Target, a PIN domain-containing protein from Algoriphagus: MVSSFFLDSDVILDFLLDRNPFNFSADEIFEKGYNRNIQIFFSSLTVANIHYLLRKQYGNDGALNKIAELLSFCQILPVTEKEIFDAIKSGFSDFEYAIQYFTAIQNSDIKGIITRNLSDYKKSKIPVFSPESFLSTFK

Starting binder, a 117-residue nanobody: QLQLVESGGGLVQAGGSLRLSCTASGSAKSMGWFRQGPGKEREFVAVIDFSDGNKYYVDSVKGRFTISRDNAKNTLYLQMNSLKSEDTAVYYCAARVPLVYLYYVYWGKGTRVTVSS

Folding the sequences together gives this model.
Amino acid sequence: MVSSFFLDSDVILDFLLDRNPFNFSADEIFEKGYNRNIQIFFSSLTVANIHYLLRKQYGNDGALNKIAELLSFCQILPVTEKEIFDAIKSGFSDFEYAIQYFTAIQNSDIKGIITRNLSDYKKSKIPVFSPESFLSTFK
Amino acid sequence: QLQLVESGGGLVQAGGSLRLSCTASGSAKSMGWFRQGPGKEREFVAVIDFSDGNKYYVDSVKGRFTISRDNAKNTLYLQMNSLKSEDTAVYYCAARVPLVYLYYVYWGKGTRVTVSS
């Protein structure tokens, strides 16, 4: 049984949009997911957002193909009414990060959140890693 | 598998210069230098993307460090000028190599740079 982690959208975009220099760490994380060393989760909201951004560079069909490849080894967590209401009442400074957080904690198997924006998850009750701090736990 | 061999590290006085080299056994999409100082996480220093030639630097080294490559020798360089004590670290060469629909990142074993006052 492998540990499960939730990825914030910025890390996923670093990988899919090849964003230097962040793509080095993102590539390593997704390689660990591909090799089943970890189970990667992200939100259904993230899927819609990344399609929008990918289609600008790759067109609609190209974006769908990249998303389908990602989903061959990653899993989606649903954003439901509950996560939205929890986010609205949360006191997080950024609504989208609140949605991501409440989506992540709805699955008790999620061991942590991986994000480049640690400060936006200050109130998290589960561990929050930068990509680099997460990778340092693998030696 | 891609092999990366760093060289050029050593002891240098603050304000001095060093040139790091990294020889790769094959082609990569991009290559870069990362460093790990005492008690710190590995951090980005400089990257060059071979597809467009664009270069990226962490703010703390801009104007002091220059990344470059020699394609004929498959060698990446980091020219480090005006060195400071906070530049003391093990410097690692890294390369991103495309596979079917993802990249594999290869790392060298590192070369130590010590900047003394």

The site is mostly helical. Target Phe24 lies among binder Phe34, Val47, Ala94, Arg96 and Val105, with the target's Asp18, Asn20 and Pro21 nearby. Further along come the acidic Asp27, Glu28 and Glu31, while the binder's CDR3 loop reaches target Phe15, Tyr34 and Glu69. Numbering is sequential along each chain and follows no antibody scheme. Every structure and binding effect here is computed, not measured.

## Step 1: Arg96

Predicted annotation for arginine 96 to tyrosine: strongly affinity-reducing. At the base of CDR3, Arg96 forms salt bridges with target Asp18 and Asp27 and rests against Asn23 and Phe24. With tyrosine the model cannot place the binder reliably, plausibly because a neutral ring cannot replace those charge pairs. The starting design remains the current lead.

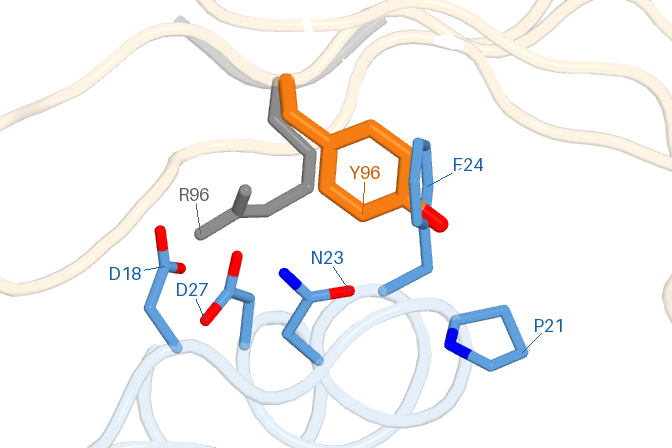
Arginine 96 (gray) to tyrosine (orange), laid onto the earlier pose, with target Asp18, Pro21, Asn23, Phe24 and Asp27 in blue. Each close-up shows one of several predicted models, with close polar atoms joined by dashes; the discussion ignores those that don't recur across predictions.

## Step 2: Ser30

The swap reported here is serine 30 to valine: predicted binding worsens sharply. This CDR1 serine only grazes target Asn20 and Phe24, yet the variant has no dependable pose. The spot may need a small or polar side chain, though such light contacts do not settle the cause.

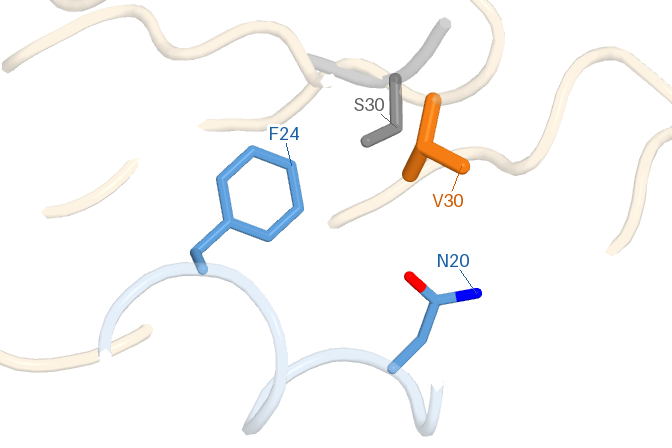
Serine 30 to valine, beside target Asn20 and Phe24.

## Step 3: Lys55 and Tyr103

Following lysine 55 to leucine and tyrosine 103 to valine, the modelled complex shows improved binding. Neither residue at 55 keeps contact with the target. Val103 leans on target Asp27 as the tyrosine did, and binder Leu102 loses target Phe15. These contacts do not explain the gain, and neither swap can be credited alone. Both enter the current lead.

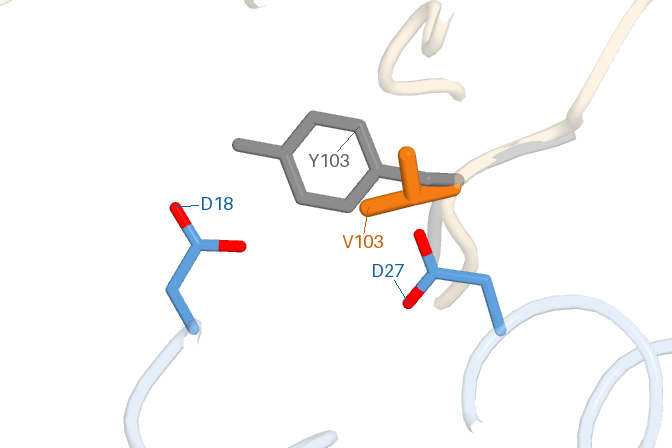
Tyrosine 103 to valine, with target Asp18 and Asp27.

## Step 4: Ala95 and Tyr101

Looking at alanine 95 to glutamate with tyrosine 101 to leucine. Predicted call: reduces binding. Ala95 brushes target Phe24, whereas Glu95 finds no lasting partner. Tyr101 touches target Glu69 in the current lead, and leucine keeps that contact while adding Tyr34. An extra acid near an acidic site may be the cost, but the swaps are not separated. Neither is kept.

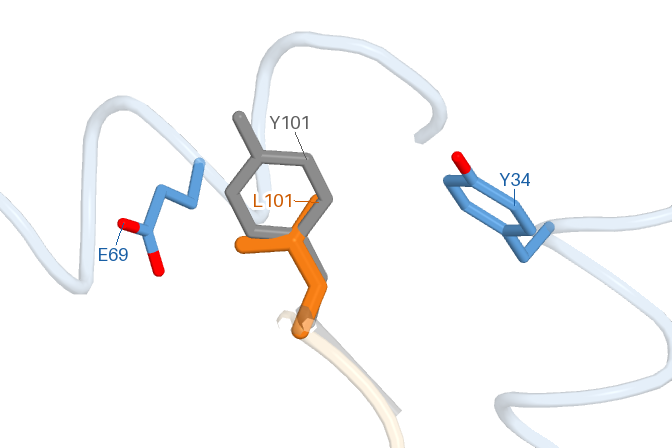
Tyrosine 101 to leucine, with target Tyr34 and Glu69.

## Step 5: Tyr56

The model says tyrosine 56 to leucine greatly weakens the interface. Tyr56, at the edge of CDR2, lies against target Asn20, and with leucine no convincing complex emerges. A flat ring may cover the asparagine in a way that a branched chain cannot. Tyrosine stays.

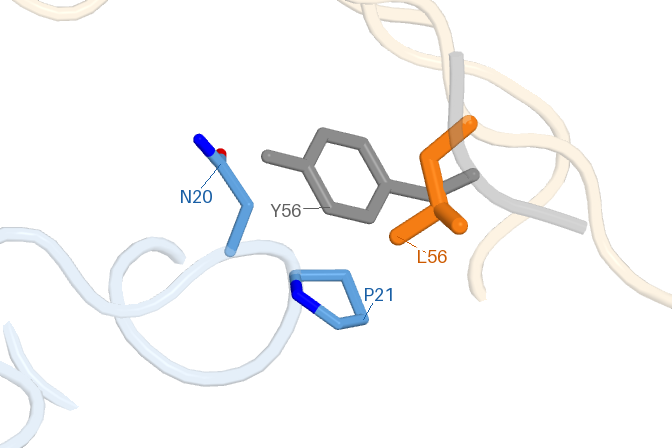
Tyrosine 56 to leucine, near target Asn20 and Pro21.

## Step 6: Val47 and Arg96

The variant with valine 47 to leucine and arginine 96 to histidine is predicted to be strongly affinity-lowering. Framework Val47 sits against target Phe24, and Arg96 pairs with Asp18 and Asp27. After the swaps, the binder's placement is uncertain. Histidine, shorter and mostly neutral, probably cannot sustain those bridges, although leucine could also crowd Phe24. Both are dropped.

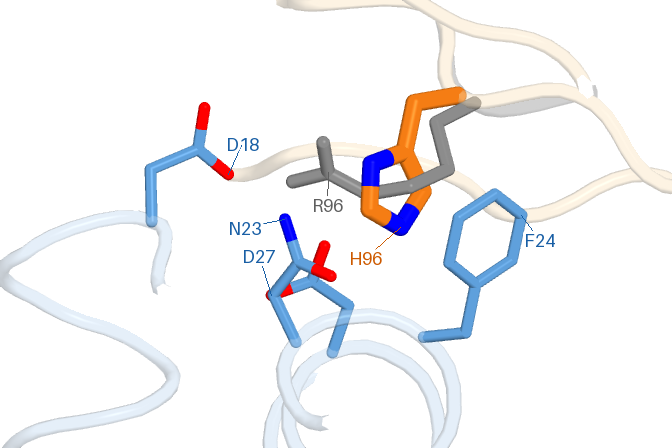
Arginine 96 to histidine, with target Asp18, Asn23, Phe24 and Asp27.

## Step 7: Tyr101

Predicted annotation for tyrosine 101 to phenylalanine: affinity-enhancing. Where tyrosine rests on target Glu69, phenylalanine nestles among Phe15, Leu16, Lys66, Glu69, Leu70 and Phe73. Binder Val105 also picks up target Asp27. Removing the hydroxyl likely lets the ring enter this largely hydrophobic pocket without burying a polar group. This becomes the current lead.

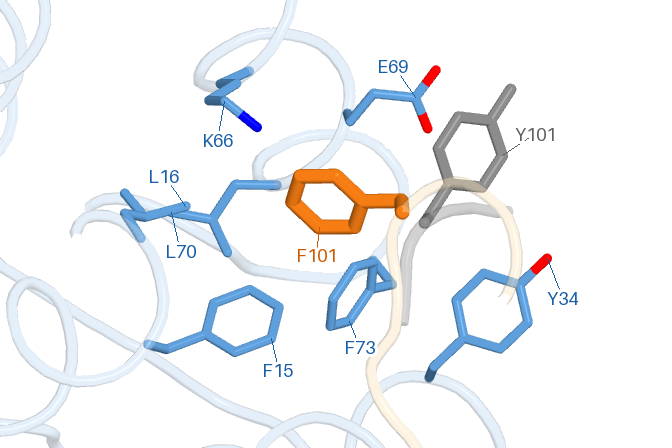
Tyrosine 101 to phenylalanine, with target Phe15, Leu16, Tyr34, Lys66, Glu69, Leu70 and Phe73.

## Step 8: Phe101 and Tyr104

Here the swaps are phenylalanine 101 to arginine and tyrosine 104 to lysine: predicted binding roughly holds. Arg101 gives up the pocket and lies against target Tyr34. Lys104 keeps the tyrosine's contact with target Glu31 and adds a salt bridge to it. A loss and a gain may be cancelling, so neither swap can be assumed neutral. The current lead stands.

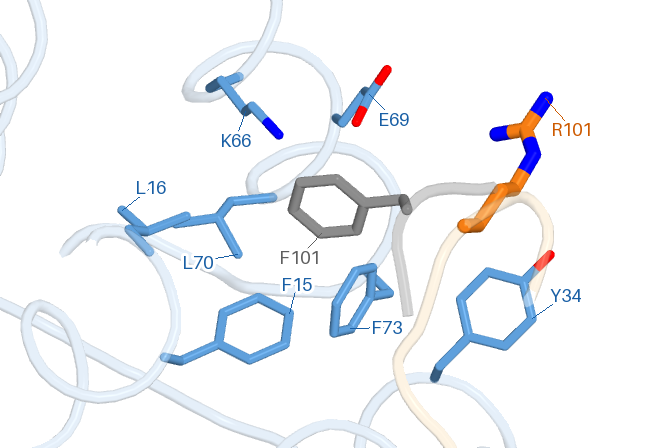
Phenylalanine 101 to arginine, with target residues including Phe15, Tyr34, Leu70 and Phe73.

## Step 9: Asn54

Following asparagine 54 to lysine, the complex shows essentially unchanged computed binding. Neither side chain at this CDR2 position engages the target steadily. Positive charge seems to offer little without a partner in reach, and the swap is not kept.

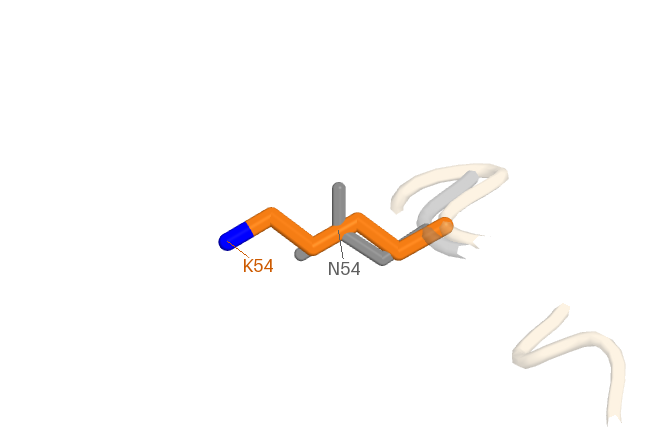
Asparagine 54 to lysine, with no target residue close enough to draw.

## Step 10: Gly32 and Asp49

Looking at glycine 32 to histidine with aspartate 49 to glutamate. Predicted call: greatly reduces binding. Gly32 skims target Phe24, while Asp49 in CDR2 hydrogen-bonds to Asn20 and sits near the like-charged Asp18. The variant yields no trustworthy pose and is set aside. Both swaps add bulk, so crowding at Phe24 or a displaced hydrogen bond could be responsible.

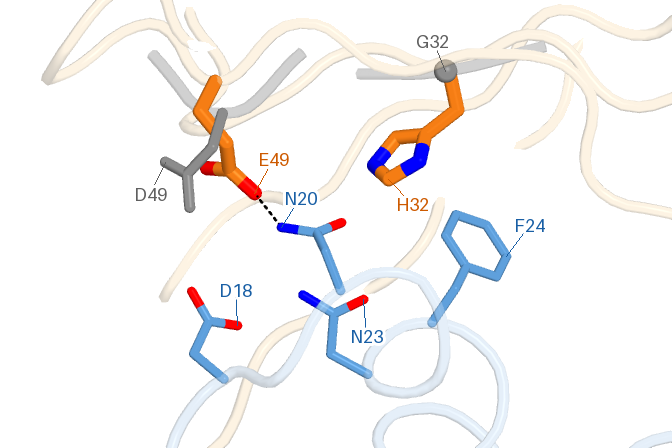
Aspartate 49 to glutamate and glycine 32 to histidine, with target Asp18, Asn20, Asn23 and Phe24.

## Step 11: Asp49 and Tyr56

The model says aspartate 49 to phenylalanine with tyrosine 56 to phenylalanine weakens the interface severely. Phe49 presses on target Asp18, removing the charge repulsion but also the hydrogen bond to Asn20. Phe56 still meets Asn20. A greasy ring against a carboxylate is probably a poor trade, though the missing hydroxyl at 56 may matter too. Neither swap is retained.

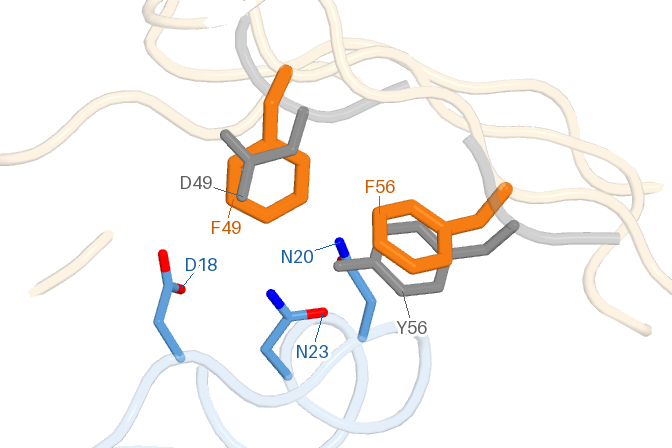
Aspartate 49 and tyrosine 56 each to phenylalanine, with target Asp18, Asn20 and Asn23.

## Step 12: Tyr104

The tyrosine 104 to arginine variant is annotated by the model as affinity-enhancing. Arginine lies along target Glu31 as tyrosine did and also forms a salt bridge with it. Nearby, binder Leu102 gains target Phe15 and Phe30. The charge pair probably helps seat CDR3, which fits the compensation suspected for lysine in step 8. Arg104 joins the current lead.

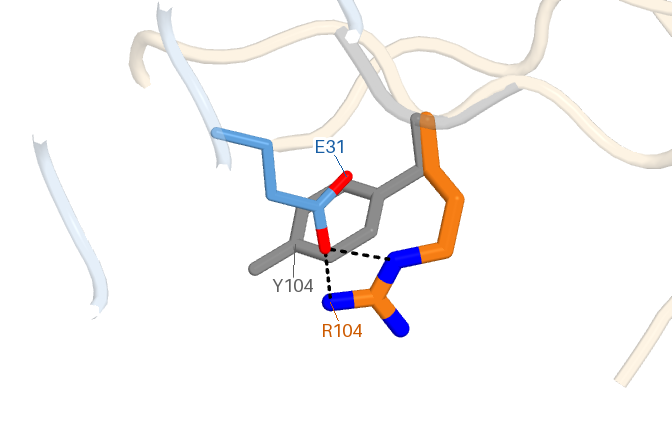
Tyrosine 104 to arginine, beside target Glu31.

## Step 13: Arg96

Predicted annotation for arginine 96 to isoleucine: strongly affinity-reducing. Isoleucine keeps target Phe24 but loses Asn23 and the bridges to Asp18 and Asp27. Binder Leu102 also leaves target Phe30 and Glu31. New contacts, binder Ser30 against target Phe24 and a hydrogen bond from binder Glu41 to target Ser130, do not compensate. Hydrophobic contact alone appears insufficient at 96, and arginine stays.

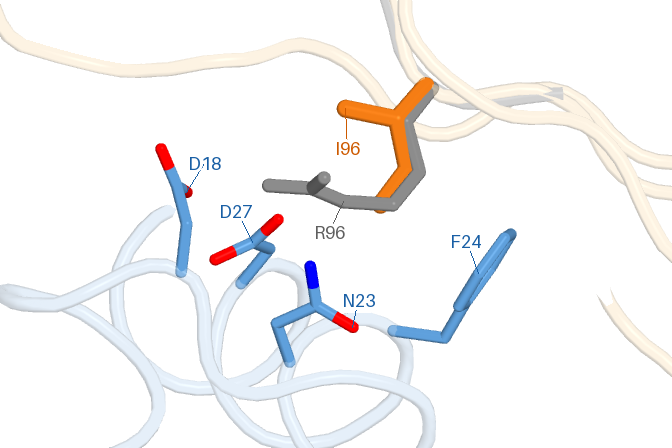
Arginine 96 to isoleucine, with target Asp18, Asn23, Phe24 and Asp27.

## Step 14: Asp49

This step concerns aspartate 49 to threonine: predicted binding stays about level. Threonine removes the negative charge near target Asp18, but the hydrogen bond to Asn20 fades to a glancing touch. The effects may offset each other, and the current lead keeps aspartate.

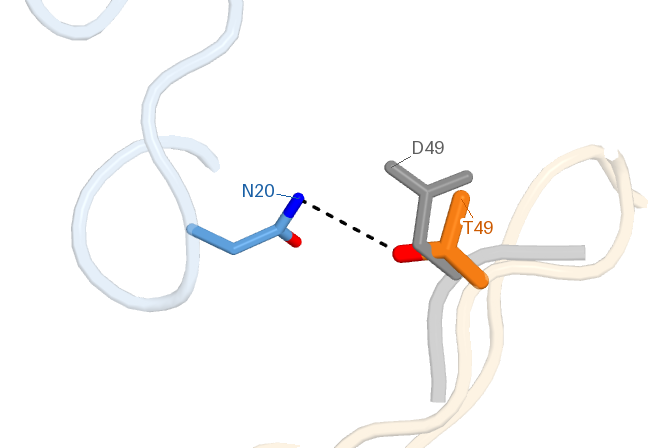
Aspartate 49 to threonine, beside target Asn20.

## Step 15: Arg96 and Val103

Following arginine 96 to valine and valine 103 to tyrosine, the modelled complex shows impaired binding. Of the arginine's partners, Val96 retains only target Phe24. Tyr103 keeps target Asp27 and adds Phe15, while binder Leu102 loses Glu31 and binder Val105 loses Asp27. The missing salt bridges are a likely cause, as in step 13, though the tyrosine's share is unknown. Both swaps are discarded.

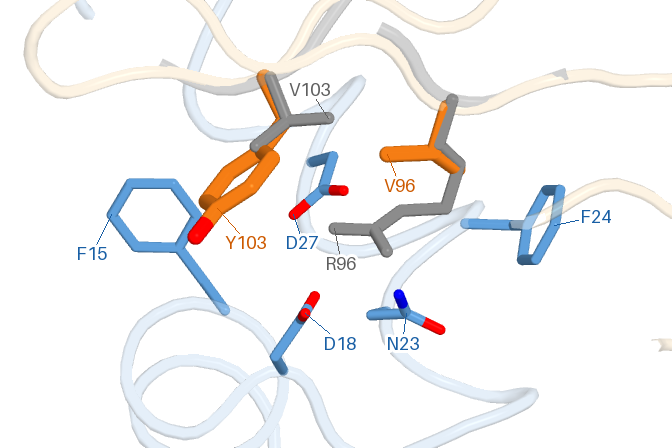
Arginine 96 to valine and valine 103 to tyrosine, with target Phe15, Asp18, Asn23, Phe24 and Asp27.

## Step 16: Phe101 and Val105

Looking at phenylalanine 101 to arginine with valine 105 to alanine. Predicted call: greatly reduces binding. Arg101 again trades the pocket for target Tyr34, and Ala105 scarcely reaches Phe24, Asp27 and Glu28, which valine covers. Binder Leu102 loses target Phe30, while binder Glu41 hydrogen-bonds to target Ser130 but meets the like-charged Glu132. Unlike in step 8, no new salt bridge offsets the lost packing, which may explain the difference. The current lead is unchanged.

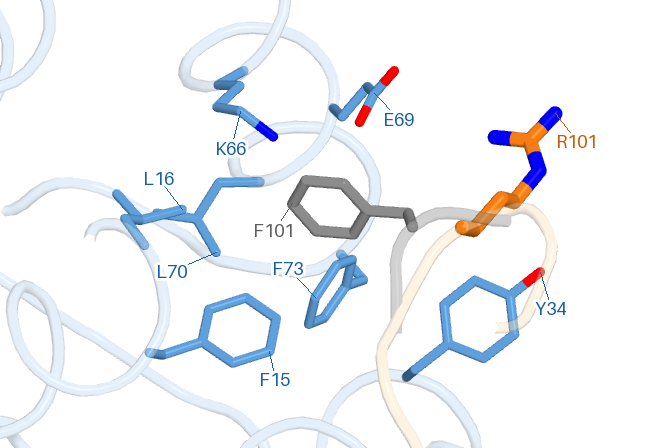
Phenylalanine 101 to arginine, with target residues including Leu16, Tyr34, Glu69 and Phe73.

## The resulting design

The best design is that of step 12, predicted to bind far better than the start. It carries lysine 55 to leucine, tyrosine 101 to phenylalanine, tyrosine 103 to valine and tyrosine 104 to arginine, and its interface is modelled with confidence.

Final sequence: QLQLVESGGGLVQAGGSLRLSCTASGSAKSMGWFRQGPGKEREFVAVIDFSDGNLYYVDSVKGRFTISRDNAKNTLYLQMNSLKSEDTAVYYCAARVPLVFLVRVYWGKGTRVTVSS

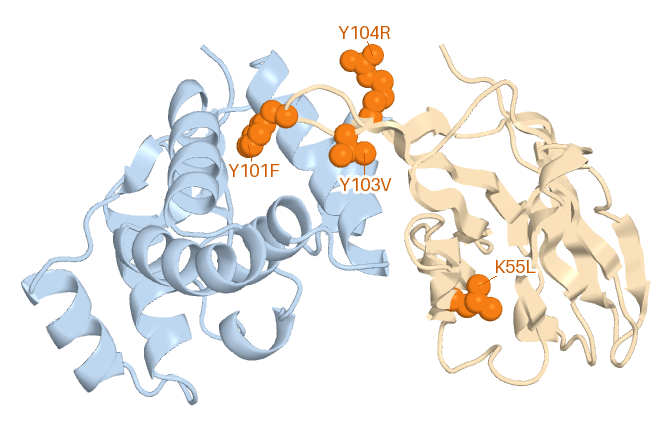
The whole final complex, target pale blue and binder pale orange, with the changed side chains as orange spheres.

## What this target wants

The predictions favor positive charges placed directly against the target's acids: binder Arg96 with Asp18 and Asp27, and Arg104 with Glu31. They also favor phenylalanine at 101, in the pocket lined by target Phe15, Leu16, Leu70 and Phe73, with Leu102 alongside. Binder Phe34, Val47, Ala94 and Val105 give target Phe24 a hydrophobic surround, and Trp107 hydrogen-bonds to target Glu28, although none of these is tested alone. Near target Asn20, the model prefers serine at 30 and tyrosine at 56, and accepts aspartate or threonine at 49.

The predictions argue against replacing Arg96, or putting valine at 30 or leucine at 56. Paired swaps suggest, less firmly, avoiding extra bulk at 32, 47 and 49, an acid at 95, a charge at 101 and a smaller side chain at 105. Positive charge with no target partner, as at 54, brings no clear predicted gain.